# Nanobody design against a Parachlamydiales antibiotic biosynthesis monooxygenase

Target sequence: MFAVIYRGYVKTGCEAYYLECWTTVASYFVEECGALGSTLHKTDEGMWIAYSKWPDKATRDALWSSGKGEANAKLPLHVQEAINGLKLCLEEEKLLPEICMEVLEEIAPRRF

Starting nanobody, numbered sequentially along the chain: QVQLQESGGGLVQAGGSLRLSCAASGSISNINVVGWYRQAPGKQRELVAVIGITMRAYADSVKGRFTISRDNAKNTVYLQMDSLRPEDTAVYYCNALEAGIYGGSYWGQGTQVTVSS

In silico complex, binder last:
């Protein structure tokens, strides 16, 4: 199982629009692209952090690396716009690299 | 390269209207999102409005007063500003984004809007 952290700072006034765009993208990835869940966080220091899980890194990378620079041209137009909405909302001078992780162990509550 | 030029700023009385234009030139086929931002003296730059191909969004402070639109034949995005208030006084910037993870962003030089009471 693969997990990834995306980190950044959201421009003043963009917070609601960023959340809307993130929800659009994350929902589509879970519903249509094999993502195993996503959670968006804001730290006490004002950083915005998304945590996303995937079956493997190749499944996540296929959305972006098939055709390289063609960022999955088959994504619906509204999802492509939402991705650009995220970029518009982020402080460009404070961009941070993603953190790729192997999930070694996961303990979850019992479902009833 | 994409170049953006804002126009339509000026001095207006409170309650008045202005229309800002953001005209794009160069290779714009990959531009799918345009935002308007403003910066008042001594304040952080803030988002005002954004337009995509299928969506529009507005800052809460301008909802119902400002309208963003685009004319693809002219490669121009407009910001219609109605019921202007002194607190809308700022330099207004347009920002255009290329599609894709590594697409660039382009800024205009800004246009001054001054709303007198």
């Amino acid at each position: 199982m693969f997990a990834v952290i995306y980190r950044g700072y959201v421009k003043t006034g963009c917070e609601a629009y960023y959340l809307e765009c993130w929800t659009t993208v994350a929902s589509y990835f879970v519903e249509e692209c094999g993502a195993l869940g996503s959670t968006l966080h804001k730290t006490d220091e004002g950083m915005w952090i998304a945590y996303s899980k995937w079956p493997d890194k190749a499944t996540r990378d296929a959305l972006w690396s098939s055709g390289k620079g063609e960022a999955n041209a088959k994504l619906p137009l509204h999802v492509q716009e939402a991705i650009n909405g995220l970029k518009l909302c982020l402080e460009e001078e404070k961009l941070l690299p993603e953190i790729c992780m192997e999930v070694l162990e996961e303990i979850a509550p019992r479902r009833f | 390269q994409v170049q953006l030029q804002e126009s339509g700023g000026g001095l207006v009385q409170a309650g008045g209207s202005l229309r800002l234009s953001c005209a794009a030139s160069g290779s714009i086929s990959n531009i799918n999102v345009v935002g308007w931002y403003r910066q008042a003296p001594g304040k952080q730059r803030e988002l005002v409005a954004v337009i995509g191909i299928t969506m529009r969004a507005y800052a809460d402070s301008v909802k119902g007063r400002f309208t963003i639109s685009r004319d693809n034949a002219k490669n121009t995005v407009y910001l219609q500003m109605d019921s202007l208030r002194p607190e809308d006084t700022a330099v207004y910037y347009c920002n255009a984004l290329e599609a894709g993870i590594y697409g660039g962003s382009y800024w205009g030089q800004g246009t001054q809007v001054t709303v007198s009471s």

All structures and binding outcomes here come from computation rather than measurement.

## Round 1

Problem: The starting binder has no reliably modelled placement on the target. What happens to affinity when N32G (CDR1), A57N (CDR2) and A99K (CDR3) are introduced?

Solution: Predicted affinity falls. The placement remains uncertain, so contacts cannot explain why.

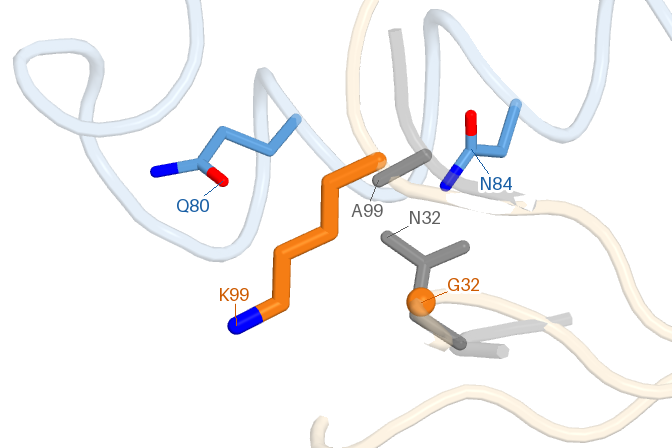
N32G and A99K near target Q80 and N84, with old side chains gray, new ones orange and target residues blue. Throughout, dashed lines are the polar contacts of just the one model drawn; the description keeps to bonds found in a majority of the models.

## Round 2

Problem: Binder N95, at the base of CDR3, has no trustworthy contacts. Should I expect N95S to boost binding?

Solution: No, expect a decline. The model is again too uncertain to interpret, and the starting design remains the parent.

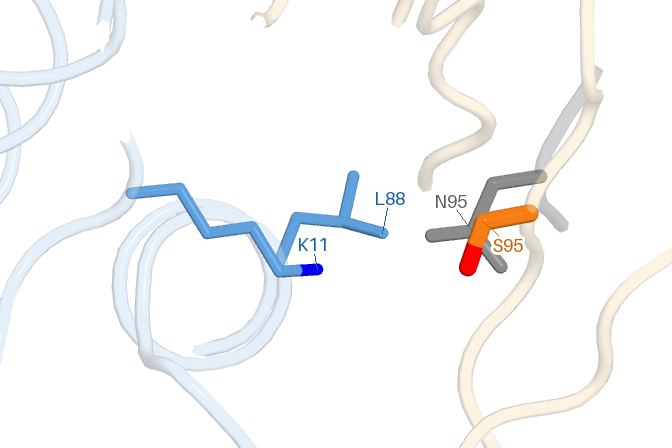
N95S with target K11 and L88.

## Round 3

Problem: With the parent's contacts unknown, does binding get worse or better with N32H and G35S in CDR1 plus M55I in CDR2?

Solution: Worse, the prediction says. No dependable pose emerges, and no single substitution can be blamed.

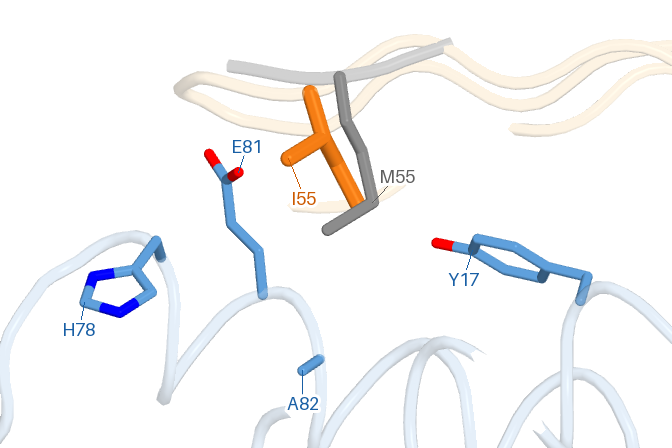
M55I with target Y17, H78, E81 and A82.

## Round 4

Problem: Binder M55 has no established partner. Assess whether M55K is likely to gain or lose affinity.

Solution: It is predicted to gain, and becomes the parent. The binder now docks convincingly, with K55 forming a salt bridge to target E20 and a backbone hydrogen bond to E81. A positive charge probably suits this acidic patch.

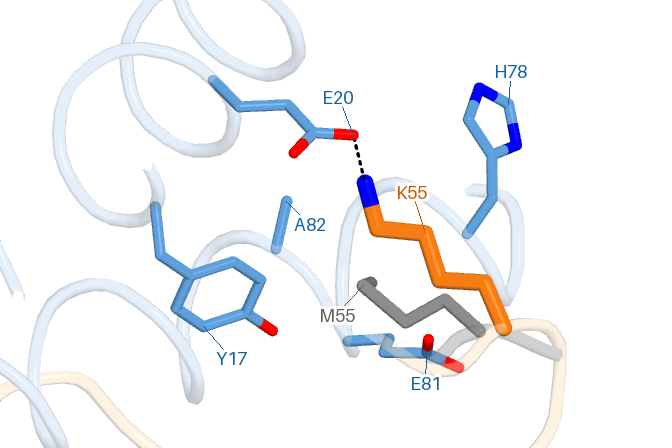
M55K with target Y17, E20, H78, E81 and A82.

## Round 5

Problem: Binder G35 grazes target L88. Would G35P make the binder better?

Solution: Probably not; predicted binding is worse. P35 and binder L47 now rest against L88, but framework Y37 loses its packing with target K11, C14 and L88. Proline may distort the strand that positions Y37.

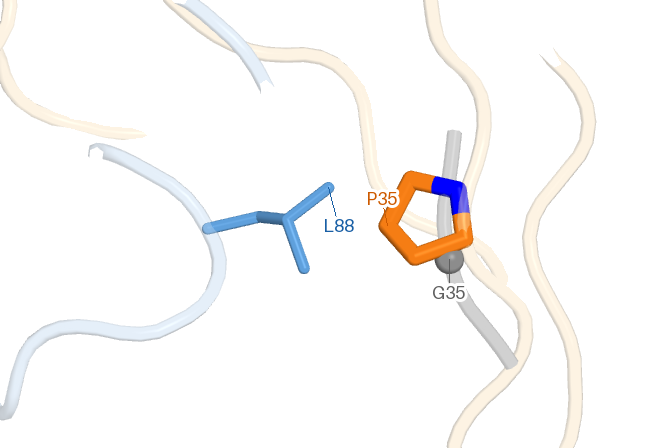
G35P with target L88.

## Round 6

Problem: Binder K55 bonds to target E20 and E81, while A99 brushes E70 and N84. What happens to affinity with K55R and A99S?

Solution: Modelled affinity falls. R55 lies against target Y17 and loses both bonds, while S99 only brushes N84. Arginine's broader tip may fit poorly despite its charge, though A99S could also contribute.

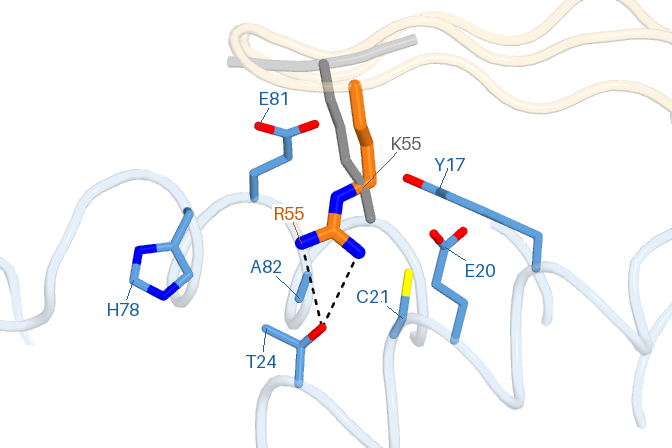
K55R with target Y17, E20, E81 and neighbors.

## Round 7

Problem: In CDR3, L97 packs against target N84, K87 and L88, and Y102 skims K87. Should I expect L97V with Y102D to boost binding?

Solution: Yes, a boost is predicted, and both carry forward. V97 keeps the same partners, and D102 skims target E70. Binder W107 gains packing with target K11 and a hydrogen bond to E92. The loop may settle better, but neither substitution is tested alone.

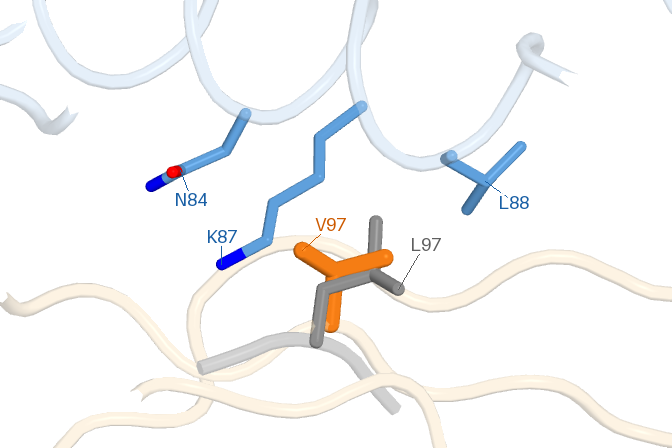
L97V with target N84, K87 and L88.

## Round 8

Problem: Binder E98 makes a backbone hydrogen bond with target K87. Does binding get worse or better with E98W?

Solution: Most likely neither, by the prediction, so the parent stays. W98 loses that bond and just reaches target N84. Binder G103 switches its backbone bond from K87 to E70, while binder N32 and K55 gain packing with N84 and E20, respectively. Gains and losses may cancel.

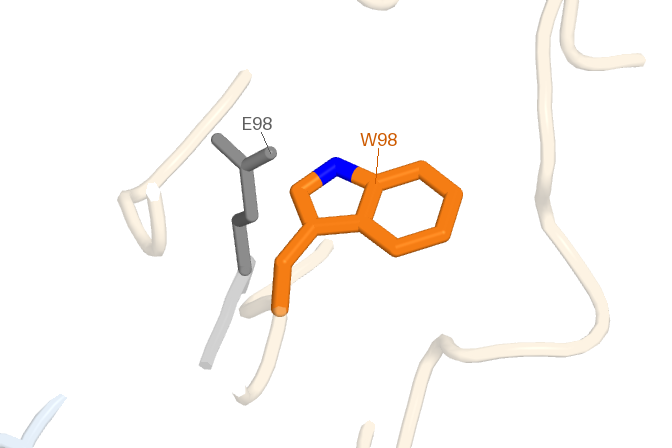
E98W, with no target residue close enough to draw.

## Round 9

Problem: Binder A57 sits against target Y17, A99 lightly touches N84, and G104 lightly touches K87. Assess whether A57F, A99R and G104D together gain or lose affinity.

Solution: A gain is predicted, making this the parent. F57 covers target A16 and Y17, D104 forms a salt bridge with K68, and R99 grazes Q80 and N84. Binder N32 gains packing with N84 and T54 with H78, and E98's backbone bond moves from K87 to N84. Aromatic packing and charge pairing plausibly help, but the credit cannot be divided.

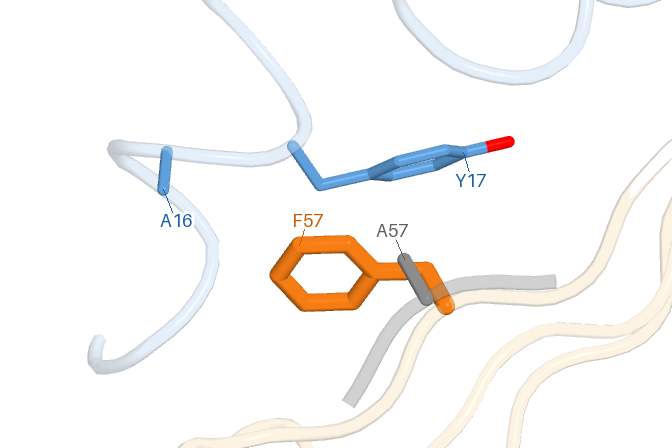
A57F with target A16 and Y17.

## Round 10

Problem: Binder F57 covers target A16 and Y17. Would F57W make the binder better?

Solution: Probably not; it looks worse in the model. W57 keeps only Y17. Binder L47 gains target Y17 and L88 but loses G13 and its backbone pairing with T12. The larger ring may push the framework out of position.

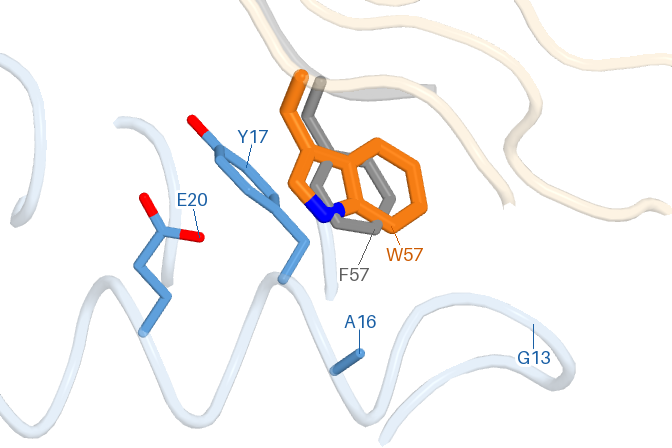
F57W with target G13, A16, Y17 and E20.

## Round 11

Problem: V33 in CDR1 nestles against target E81, N84 and L88. What happens to affinity when V33L is introduced?

Solution: Predicted affinity falls. L33 has the same partners, so the contacts do not explain it. The site may prefer valine's compact shape.

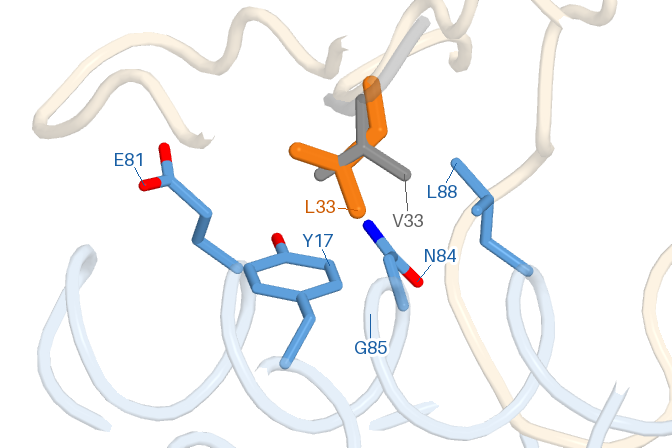
V33L with target Y17, E81, N84, G85 and L88.

## Round 12

Problem: Binder V34 grazes target L88, G52 grazes E81, and E98's backbone bonds to N84. Should I expect V34T, G52S and E98P to boost binding?

Solution: No, expect about the same, so the parent stays. T34 still grazes L88, and P98 loses the bond. S52 hydrogen-bonds to E81 and packs against it, as does binder N32 without bonding. These gains may be offset as binder V50 leaves L88, T54 leaves H78 and K55 loses its E81 bond.

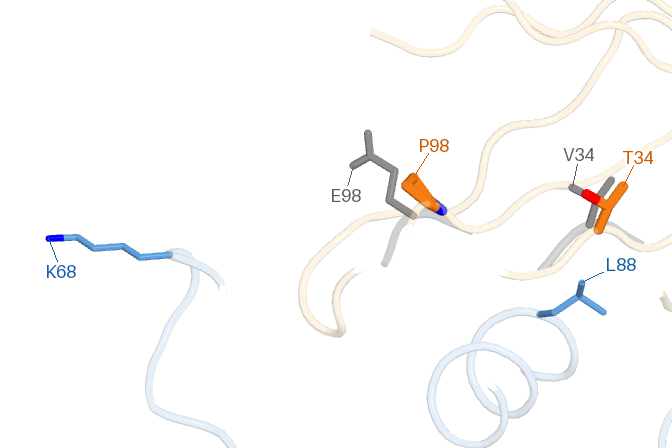
E98P and V34T with target K68 and L88.

## Round 13

Problem: Binder N95 makes slight contact with target K11 and L88. Does binding get worse or better with N95F?

Solution: Far worse, the model predicts. F95 presses on L88, binder L47 gains target Y17, and G52 gains a backbone bond to E81. However, L47 loses target T12 and G13, and binder N32 loses its packing with N84. The ring probably wedges the surfaces apart.

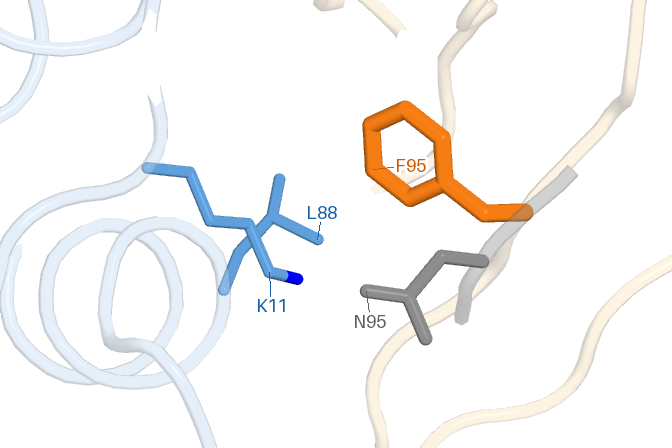
N95F with target K11 and L88.

## Round 14

Problem: Binder G52 lies at the edge of target E81, and I101 in CDR3 packs against W64 and N72. Assess whether G52H with I101G gains or loses affinity.

Solution: A large loss is predicted. H52 contacts Y17 and E81, hydrogen-bonding to Y17, but G101 merely brushes target E70. Binder T54 leaves H78, and K55 and E98 lose their backbone bonds to E81 and N84. Crowding at 52, a missing hydrophobic anchor at 101, or both could be responsible.

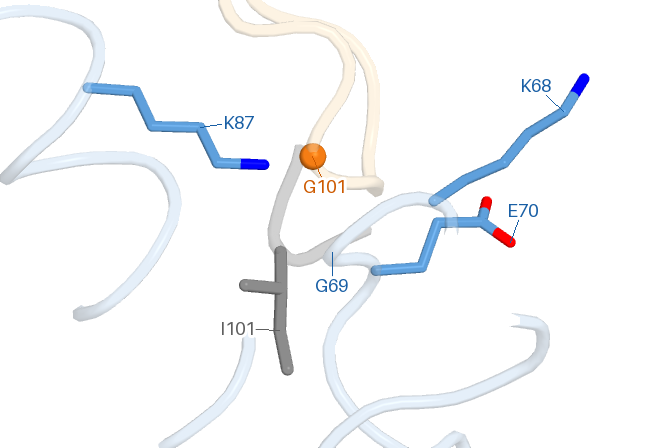
I101G with target K68, G69, E70 and K87, the old binder laid onto the new pose.

## Round 15

Problem: Binder I101 rests against target W64 and N72. Would I101F make the binder better?

Solution: Probably not; predicted binding looks unchanged, and I101 stays. F101 keeps W64 but loses N72, suggesting that either hydrophobic side chain can serve.

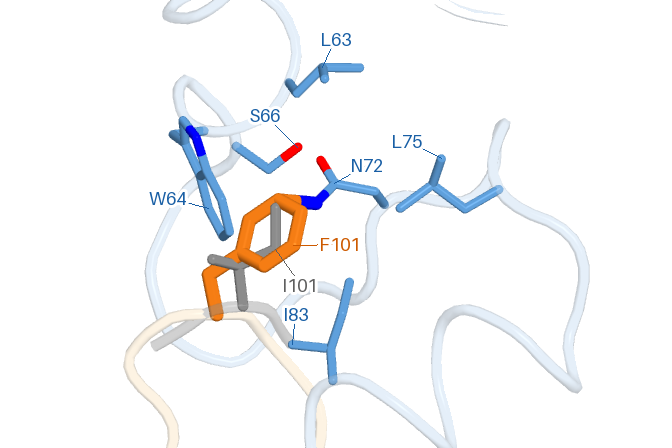
I101F with target W64, N72, L75 and neighbors.

## Round 16

Problem: Binder N32 packs against target N84 and hydrogen-bonds to it. What happens to affinity when N32G is introduced alone?

Solution: Predicted affinity rises, and the substitution is kept. G32 only skims E81 and N84, while binder L47 gains packing with target Y17. Glycine may let CDR1 relax, although the contacts do not settle this. Round 1 included N32G with other substitutions and a different parent, so it did not isolate the effect.

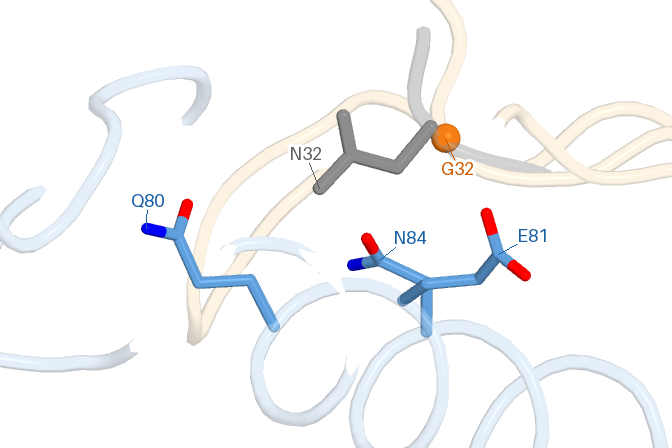
N32G with target Q80, E81 and N84.

## What this target wants

The best design carries N32G, M55K, A57F, L97V, A99R, Y102D and G104D. Its modelled interface is confident, and its predicted binding is far better than the start's.

Final sequence: QVQLQESGGGLVQAGGSLRLSCAASGSISNIGVVGWYRQAPGKQRELVAVIGITKRFYADSVKGRFTISRDNAKNTVYLQMDSLRPEDTAVYYCNAVERGIDGDSYWGQGTQVTVSS

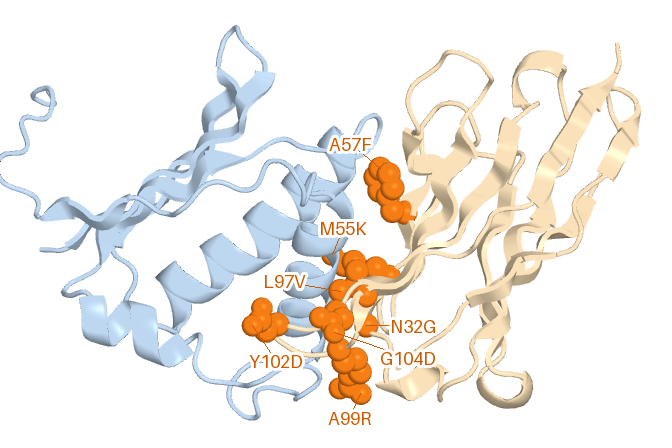
The final complex, with the target pale blue, the binder pale orange and changed side chains as orange spheres.

The predictions favor hydrophobic cover for target L88, supplied by binder V33, Y37, V50 and V97, and for target Y17, supplied by L47, V50 and F57. In CDR3, isoleucine or phenylalanine at 101 suits target W64. The framework matters too: binder Q44, E46 and L47 hold target T12, and losing L47's backbone pairing accompanies predicted declines.

Polar contacts complete the modelled interface. Binder residues 53 to 55 hydrogen-bond to target E81, the CDR3 backbone bonds to N84 and K87, and an acidic side chain at 104 pairs with K68. Lysine is favored at 55, although its salt bridge to target E20 is absent from the final model.

The predictions also favor glycine at binder position 32 and tolerate variation at 98. They argue against proline at 35, against extra bulk in V33L, F57W and N95F, and against combining G52H with I101G. A new local contact appears to be worth little if it displaces the surrounding ones.